# An antibody against a PadR-family domain, change by change

Our target is the N-terminal domain of a PadR-family transcription regulator from the Bacteroidota/Chlorobiota group. The site spans a helix, adjoining strands and nearby loops.

Target: MPLITRTEEIILTAIIILKGNAYGITIRDYIKKVTGEEWSFANIYDPLNKLTQKEYVRKIEGEPTPERGGRRKILYEITKDGMLALKEIQEVNKTILFDLQNTAFGKL

Starting antibody Fv, heavy chain (HC) and light chain (LC): VH: QVQLVQSGAEVKKPGSSVKVSCKASGGTLSNYIISWVRQAPGQGLEWMGGIYPTPGTANYAQKFQGRVTITADESTSTAYMELSSLRSEDTAVYYCARDLTRLKTNLEIWGQGTMVTVSS VL: DIQMTQSPSTLSASVGDRVTITCRASRDILVVSAWYQQKPGKAPKLLIYLDIFLQSGVPSRFSGSGSGTEFTLTISSLQPDDFATYYCQQERKDPLITFGGGTKVEIK

The predicted pose of the binder on its target:
């Protein structure tokens, strides 16, 4: 299976950190905190849809609220396969960092 | 609210077989994995195997391959575990547990357990 | 062929103590963990799933962590109700499940 993308890694991480309060707005806020960039909702929902299609996350309907016109909030939770995919890319990241540390770049 | 209700305690002779049932009450078996876990007196938990009721695919721990058969009947919402060629070491409490879908696989709902005693 | 080594096998502690139980996979492969509490004569109860997530209805003094092949269950302030045996569980993408040997927590 292909590794997840960097964008997917960031979004899966956001979902874990947000602990059951992960939806479009809170995910965007986390991304801004980490990267310094405000992402458009399209740039958030496109990878969320791909992660959902891969079954790396699942959607959960939250409680209806008056502030949302009675509509249910759509929350995201990581799945077993999502957690394993995140762990896989983290192992790749460790290997890349280790290899870089053995070059002139790693000695900066 | 789903409950898993297991068949009653059994006393068996070495060399015989036992078949334990696990009925889902207040729900169905569809879309869930049913696992079987045993626990000998004073010992830890040991996973034996599990089944997807549709299409009826079972997976077994290597230790039990060839002696255990796990089946499910969706029409009655009941899973079964049959262990053959019983030995005294098979004396244990046998649990069924509902594993959530492959999206979130945790043994969240457990049956009450079935004591199986194997003695001469 | 994955074995889970759980330690300690027995632990004595006082009410209010911080308790840590460790589980290690026998091979360097990617797994997710879960933790269960069992009291005598009862079926196990799920506490933690996917390494870090608290099951609904479980007190917040329970927490989990995982790094590489090592997984922990922590009870931040031991209570009388926490006297029990605890089991770790691992799972991979394959549907095979393995339990650790258990840790009996005894109140000093």
């Amino acid at each position: 299976m292909p590794l997840i993308t960097r964008t997917e890694e960031i979004i899966l991480t956001a979902i874990i950190i947000l602990k059951g309060n992960a939806y479009g707005i809170t995910i965007r806020d986390y991304i801004k905190k980490v990267t310094g960039e405000e992402w458009s909702f399209a740039n958030i929902y496109d990878p969320l849809n791909k992660l959902t299609q891969k079954e790396y996350v699942r959607k959960i309907e939250g409680e209806p609220t008056p502030e949302r016109g009675g509509r249910r909030k759509i929350l995201y939770e990581i799945t077993k396969d999502g957690m394993l995919a995140l762990k896989e890319i983290q192992e790749v990241n460790k290997t890349i960092l280790f290899d870089l540390q053995n070059t002139a770049f790693g000695k900066l | 609210q789903v409950q898993l209700v297991q068949s009653g305690a059994e006393v068996k002779k070495p060399g015989s077989s036992v078949k334990v049932s696990c009925k889902a009450s207040g729900g169905t078996l569809s879309n869930y994995i049913i696992s079987w876990v045993r626990q000998a007196p004073g010992q830890g938990l040991e996973w034996m195997g599990g089944i997807y009721p549709t299409p009826g695919t079972a997976n077994y721990a290597q230790k039990f391959q060839g002696r255990v058969t796990i089946t499910a009947d969706e029409s009655t919402s009941t899973a079964y575990m049959e262990l053959s060629s019983l030995r005294s070491e098979d004396t244990a409490v046998y649990y069924c547990a509902r594993d959530l879908t492959r999206l979130k696989t945790n043994l969240e709902i457990w049956g009450q357990g079935t004591m199986v005693t194997v003695s001469s | 062929d994955i074995q889970m080594t759980q330690s300690p096998s027995t632990l004595s502690a006082s009410v209010g103590d911080r308790v840590t139980i460790t589980c290690r996979a026998s091979r360097d492969i990617l797994v997710v963990s879960a933790w269960y509490q069992q009291k005598p004569g009862k079926a196990p109860k799920l506490l933690i799933y996917l390494d870090i997530f608290l099951q609904s209805g479980v007190p917040s003094r329970f927490s989990g962590s995982g790094s590489g092949t090592e997984f922990t269950l922590t009870i931040s302030s031991l209570q009388p109700d926490d006297f029990a045996t605890y089991y770790c569980q691992q799972e991979r993408k394959d549907p095979l499940i393995t339990f650790g040997g258990g840790t009996k927590v005894e109140i000093k």

Numbering runs sequentially along each chain, and residues without HC or LC belong to the target. The site mixes nonpolar I16, I78, M83 and L84 with charged E55, R58, K80 and K87. Every structure and outcome here is computed, with no binding measured. Each trial modifies the parent, the best design so far.

## 1. HC T105E; LC V32D, L50N, E91Y

All four original residues lie against K80. LC E91 also forms a salt bridge with it, LC V32 touches M83 and L84, and LC L50 touches I78 and T79. Predicted binding is much weaker, and no reliable pose emerges. Losing two nonpolar side chains and a charge pair together may be too costly.

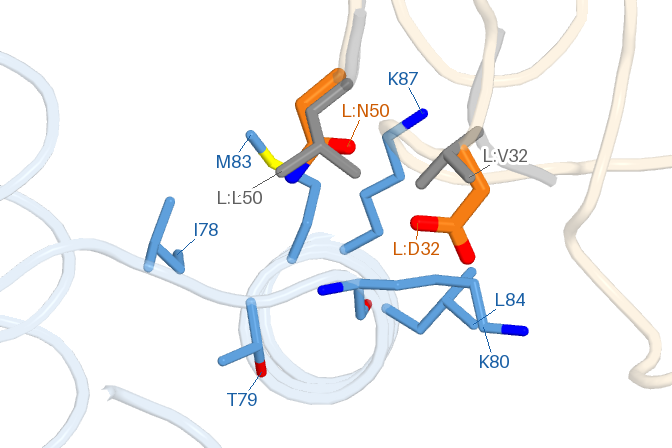
LC V32D and L50N overlaid on the parent's pose near I78, K80 and L84, with old side chains gray, new ones orange and target residues blue. Dashes in these pictures mark polar contacts in a single prediction; a bond that most other predictions lack is treated as absent in the text.

## 2. LC K93Y, D94N

LC K93 rests on L84, while LC D94 grazes K80. The variant comes out far behind in the prediction and has no dependable pose. Perhaps a ring cannot substitute for lysine's flexible chain, or perhaps the lost acid matters near K80.

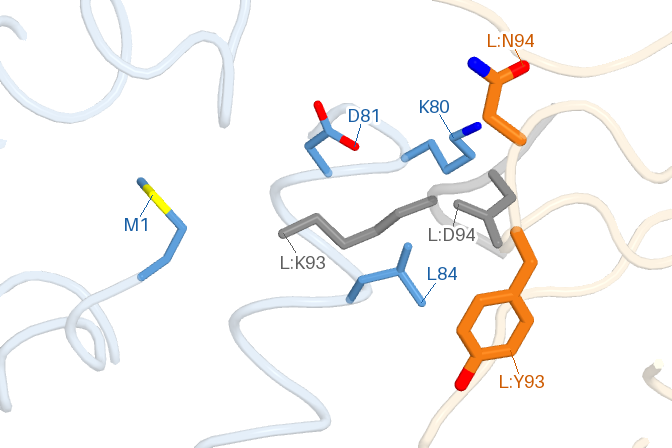
LC K93Y and D94N overlaid on the parent's pose near K80 and L84.

## 3. LC E91Q, K93G

LC E91 pairs with K80, and LC K93 lies on L84. By the model, this design is much less likely to bind, and its position is uncertain. Glutamine removes the charge and glycine the packing surface; either could be responsible.

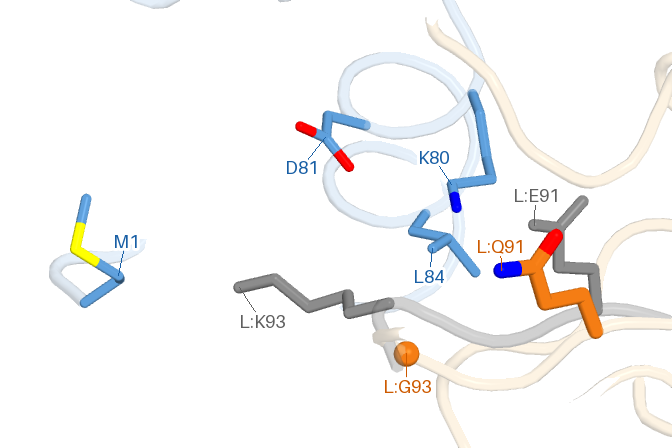
LC E91Q and K93G overlaid on the parent's pose near K80 and L84.

## 4. LC D51T, F53W

LC D51 makes a salt bridge with K87, and LC F53 covers I16 and I78. The result is far inferior by the score, with no trustworthy pose. Threonine cannot balance lysine's charge, and tryptophan may crowd the isoleucines.

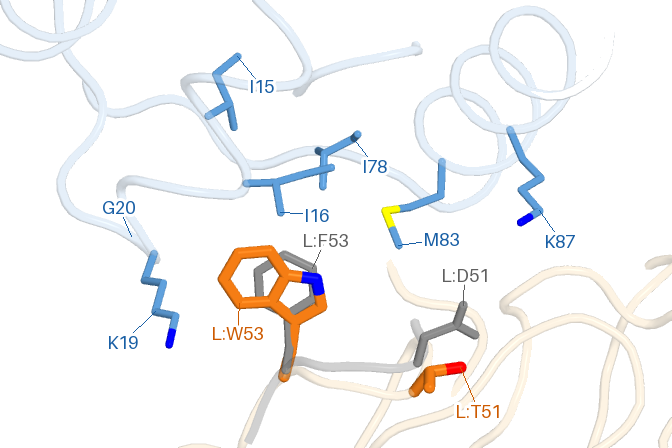
LC D51T and F53W near I16, I78 and K87.

## 5. HC R102Q, L103E; LC V32E, D51K

HC R102 pairs with E55. HC L103 touches E55 and T79 and bonds backbone to backbone with K80. LC V32 meets K80, M83 and L84, and LC D51 pairs with K87. Predicted binding weakens sharply, and the model settles on no pose. Plausible causes include lysine facing K87 and an acid on a nonpolar patch.

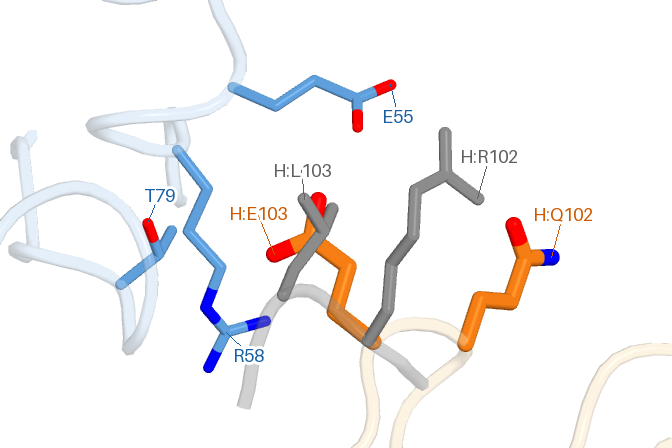
HC R102Q and L103E overlaid on the parent's pose near E55, R58 and T79.

## 6. HC L103F, K104E; LC L50D, D94R

HC L103 contacts E55, T79 and K80, and HC K104 sits near the similarly charged R58. LC L50 lies along I78 to K80, and LC D94 brushes K80. In the prediction, the variant falls far behind and cannot be placed reliably. Any relief near R58 is probably outweighed, perhaps by losing the LC leucine or bringing arginine toward K80.

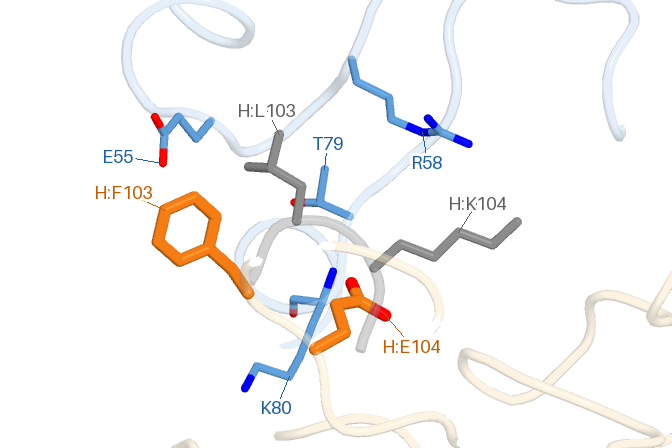
HC L103F and K104E overlaid on the parent's pose near E55, R58 and K80.

## 7. HC I33V; LC P95G

Neither original residue has a lasting target contact. Predicted binding is stronger, and this design becomes the parent. LC G95 just reaches K80, while HC L103 loses its backbone bond to K80. These contacts don't explain the gain, although glycine might let the LC loop relax.

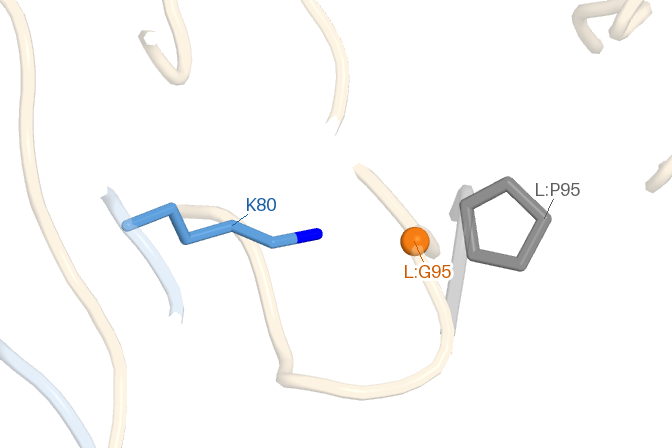
LC P95G beside K80.

## 8. HC K104Y; LC D51E

In this parent HC K104 has no regular contact, and LC D51 pairs with K87. The model finds binding far less likely and offers no reliable pose. The acid's charge is preserved, so its extra length or the tyrosine's bulk may be the trouble.

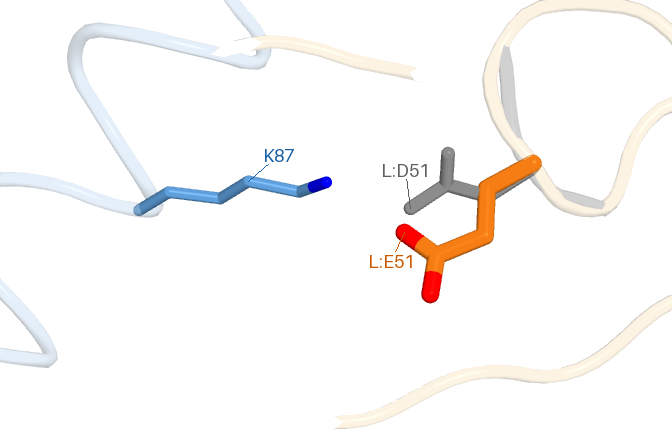
LC D51E overlaid on the parent's pose near K87.

## 9. HC R102N, L103H; LC V32W, E91Q

HC R102 pairs with E55, and HC L103 now leans on R58. LC V32 meets K80, M83 and L84, while LC E91 pairs with K80. By the score, the variant is greatly inferior. The antibody docks differently: HC H103 touches I17, LC W32 touches I16 and K19, and the LC Q91 backbone bonds to K19. HC N102 makes no lasting contact. Added bulk and lost charge around K80 may disfavor the original arrangement.

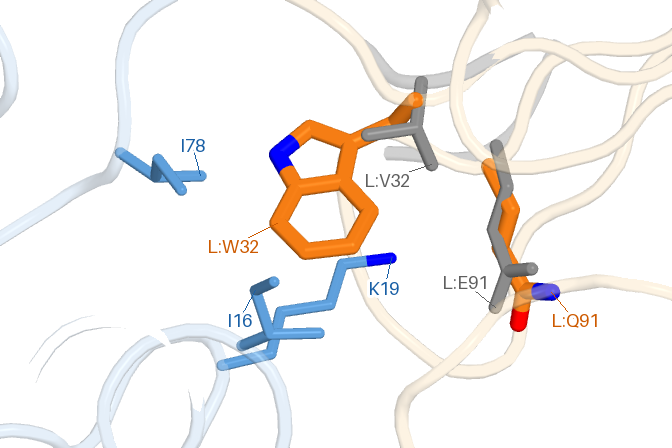
LC V32W and E91Q near I16, K19 and I78, with the parent overlaid on the variant's pose.

## 10. HC R102L, L103R; LC D51E, R92A

HC R102 pairs with E55, HC L103 rests on R58, LC D51 pairs with K87, and LC R92 grazes K80. This design comes out behind in the prediction. LC E51 keeps the salt bridge, but the other new residues touch only lightly, and LC K93 loses L84. HC R103 brings positive charge near R58 and K80, a possible penalty. Since LC E51 can reach K87, the tyrosine looks more suspect in trial 8.

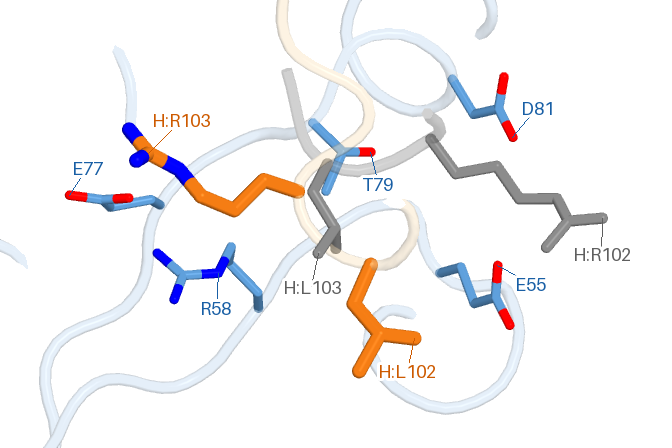
HC R102L and L103R near E55, R58 and T79.

## 11. LC V31T, R92T

LC V31 hydrogen-bonds to K87 through its backbone, and LC R92 brushes K80. Predicted binding is about the same, so the parent stays. LC T31 keeps its bond, and the LC T92 backbone bonds to K80. Backbone contacts probably leave some freedom in the side chain.

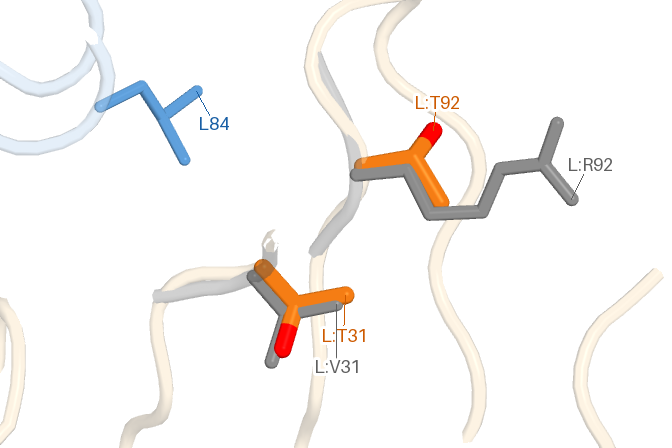
LC V31T and R92T, drawn with L84.

## 12. HC A58T, T101N

Neither original residue consistently touches the target. The variant is level by the score and is not carried forward. HC N101 grazes R58, and HC L103 regains its backbone bond to K80, apparently too little to matter here.

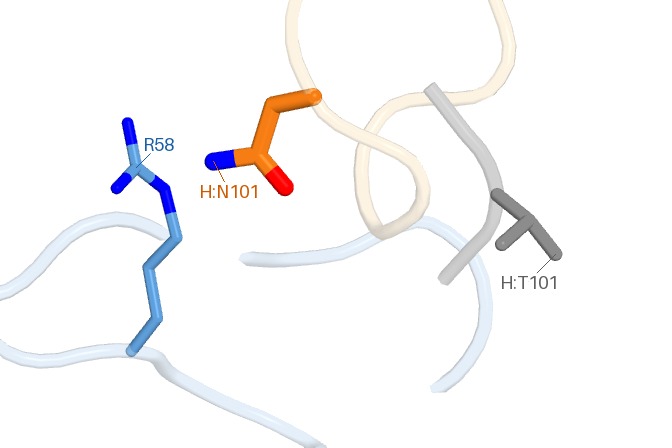
HC T101N near R58, with the parent overlaid on the variant's pose.

## 13. HC R102S, T105S

HC R102 pairs with E55, and HC T105 lightly touches K80. By the model, binding is about equally likely, and we keep the parent. HC S102 only skims R58, while HC S105 settles against K80. The E55 salt bridge seems dispensable, unless the new packing compensates.

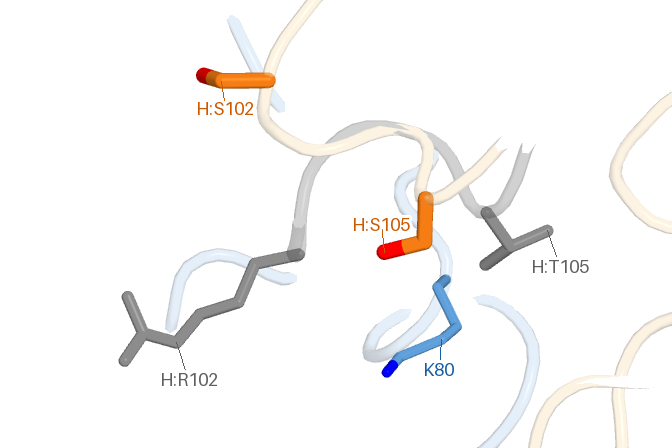
HC R102S and T105S with K80, the parent overlaid on the variant's pose.

## 14. LC L50F, D51Q

LC L50 fits against I78, T79 and K80, and LC D51 pairs with K87. Predicted binding is far weaker, without a dependable pose. A ring may not fit the leucine's space, and neutral glutamine cannot form the salt bridge.

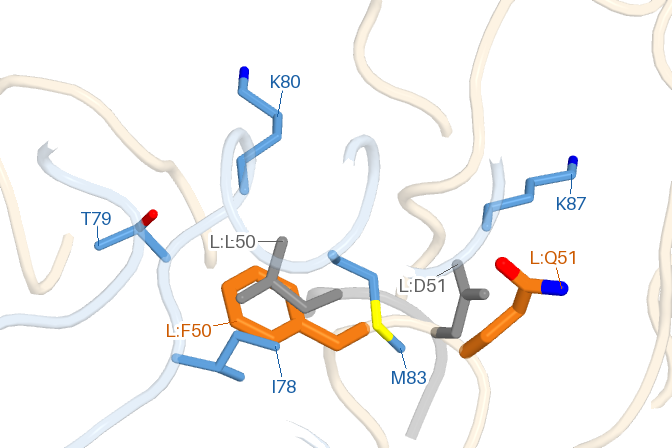
LC L50F and D51Q near I78, K80 and K87.

## 15. HC R102G, L103D

HC R102 pairs with E55, and HC L103 lies against R58. The prediction is roughly a tie, leaving the parent in place. HC G102 has no lasting contact, but HC D103 forms a salt bridge with R58 and touches T79. One charge pair may simply replace another.

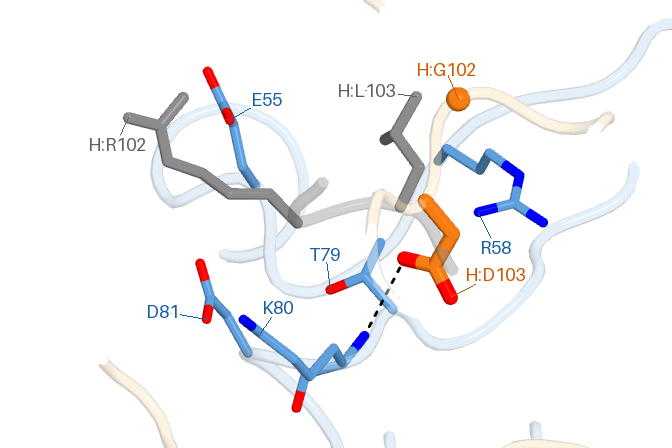
HC R102G and L103D near E55, R58 and T79.

## 16. LC F53M, E91D, K93W, G95Y

LC F53 covers I16 and I78, LC E91 pairs with K80, LC K93 rests on L84, and LC G95 grazes K80. The model rates this design much less likely to bind and cannot place it reliably. The shorter acid may miss K80, methionine lacks the flat ring, and two new aromatics could crowd the loop.

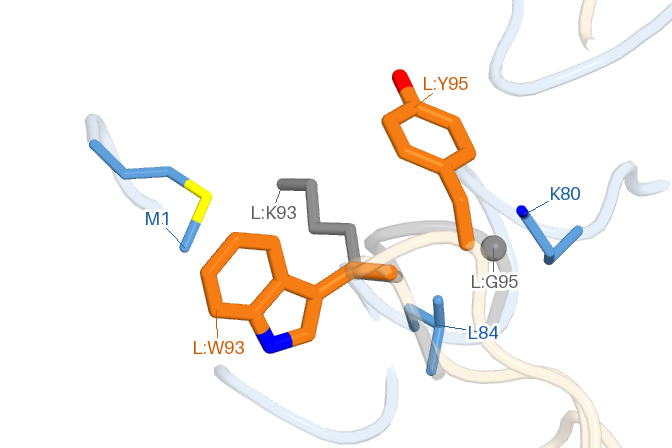
LC K93W and G95Y overlaid on the parent's pose near K80 and L84.

## 17. HC L100K, T101N, K104V, E108A

None of these four residues holds a consistent contact. The variant comes out ahead in the prediction and becomes the parent. HC N101 lies against R58, and HC V104 skims R58, I78 and T79, while HC K100 and HC A108 make no lasting contact. HC L103 recovers its E55 contact and its backbone bond to K80. Removing a positive charge near R58 may help the loop settle, though no change is isolated. HC T101N brought no gain in trial 12, so it probably isn't sufficient alone.

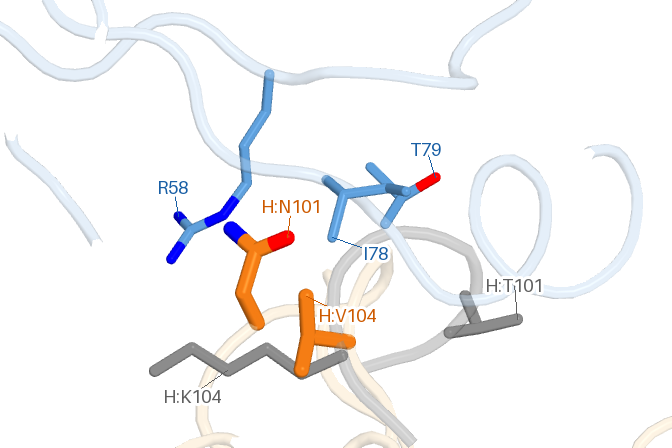
HC T101N and K104V near R58, I78 and T79.

## What this target wants

The best design combines trials 7 and 17. It is far superior to the start by the score, with a moderately confident predicted interface.

Final sequence: VH: QVQLVQSGAEVKKPGSSVKVSCKASGGTLSNYVISWVRQAPGQGLEWMGGIYPTPGTANYAQKFQGRVTITADESTSTAYMELSSLRSEDTAVYYCARDKNRLVTNLAIWGQGTMVTVSS VL: DIQMTQSPSTLSASVGDRVTITCRASRDILVVSAWYQQKPGKAPKLLIYLDIFLQSGVPSRFSGSGSGTEFTLTISSLQPDDFATYYCQQERKDGLITFGGGTKVEIK

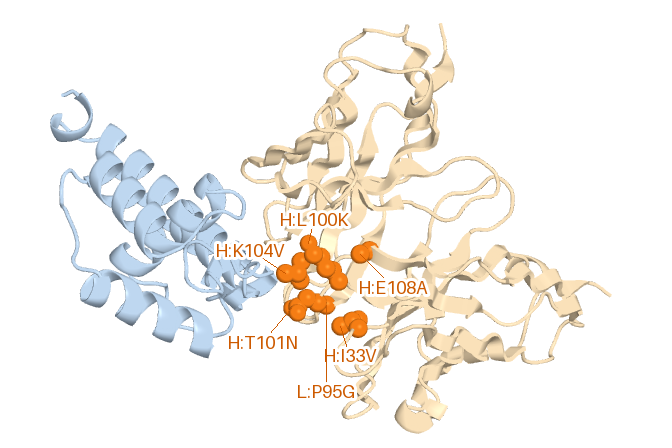
The final complex, with the target pale blue, the binder pale orange and side chains differing from the start as orange spheres.

The predictions favor preserving the light chain's core contacts. That means acids facing the lysines, LC E91 at K80 and LC D51 at K87. It means well-fitted nonpolar side chains: LC V32 on M83 and L84, LC L50 along I78 to K80, and LC F53 on I16 and I78. It also means the long chain of LC K93 on L84. Every trial altering these positions loses ground, although always with several changes at once.

The heavy chain's third loop appears more adaptable. The predictions tolerate losing the E55 salt bridge, accept leucine or aspartate at HC 103, and favor the design with neutral HC N101 and HC V104 near R58. They argue against neutralizing the two light-chain acids, putting polar or larger groups in the nonpolar core, and adding positive charge opposite R58, K80 or K87.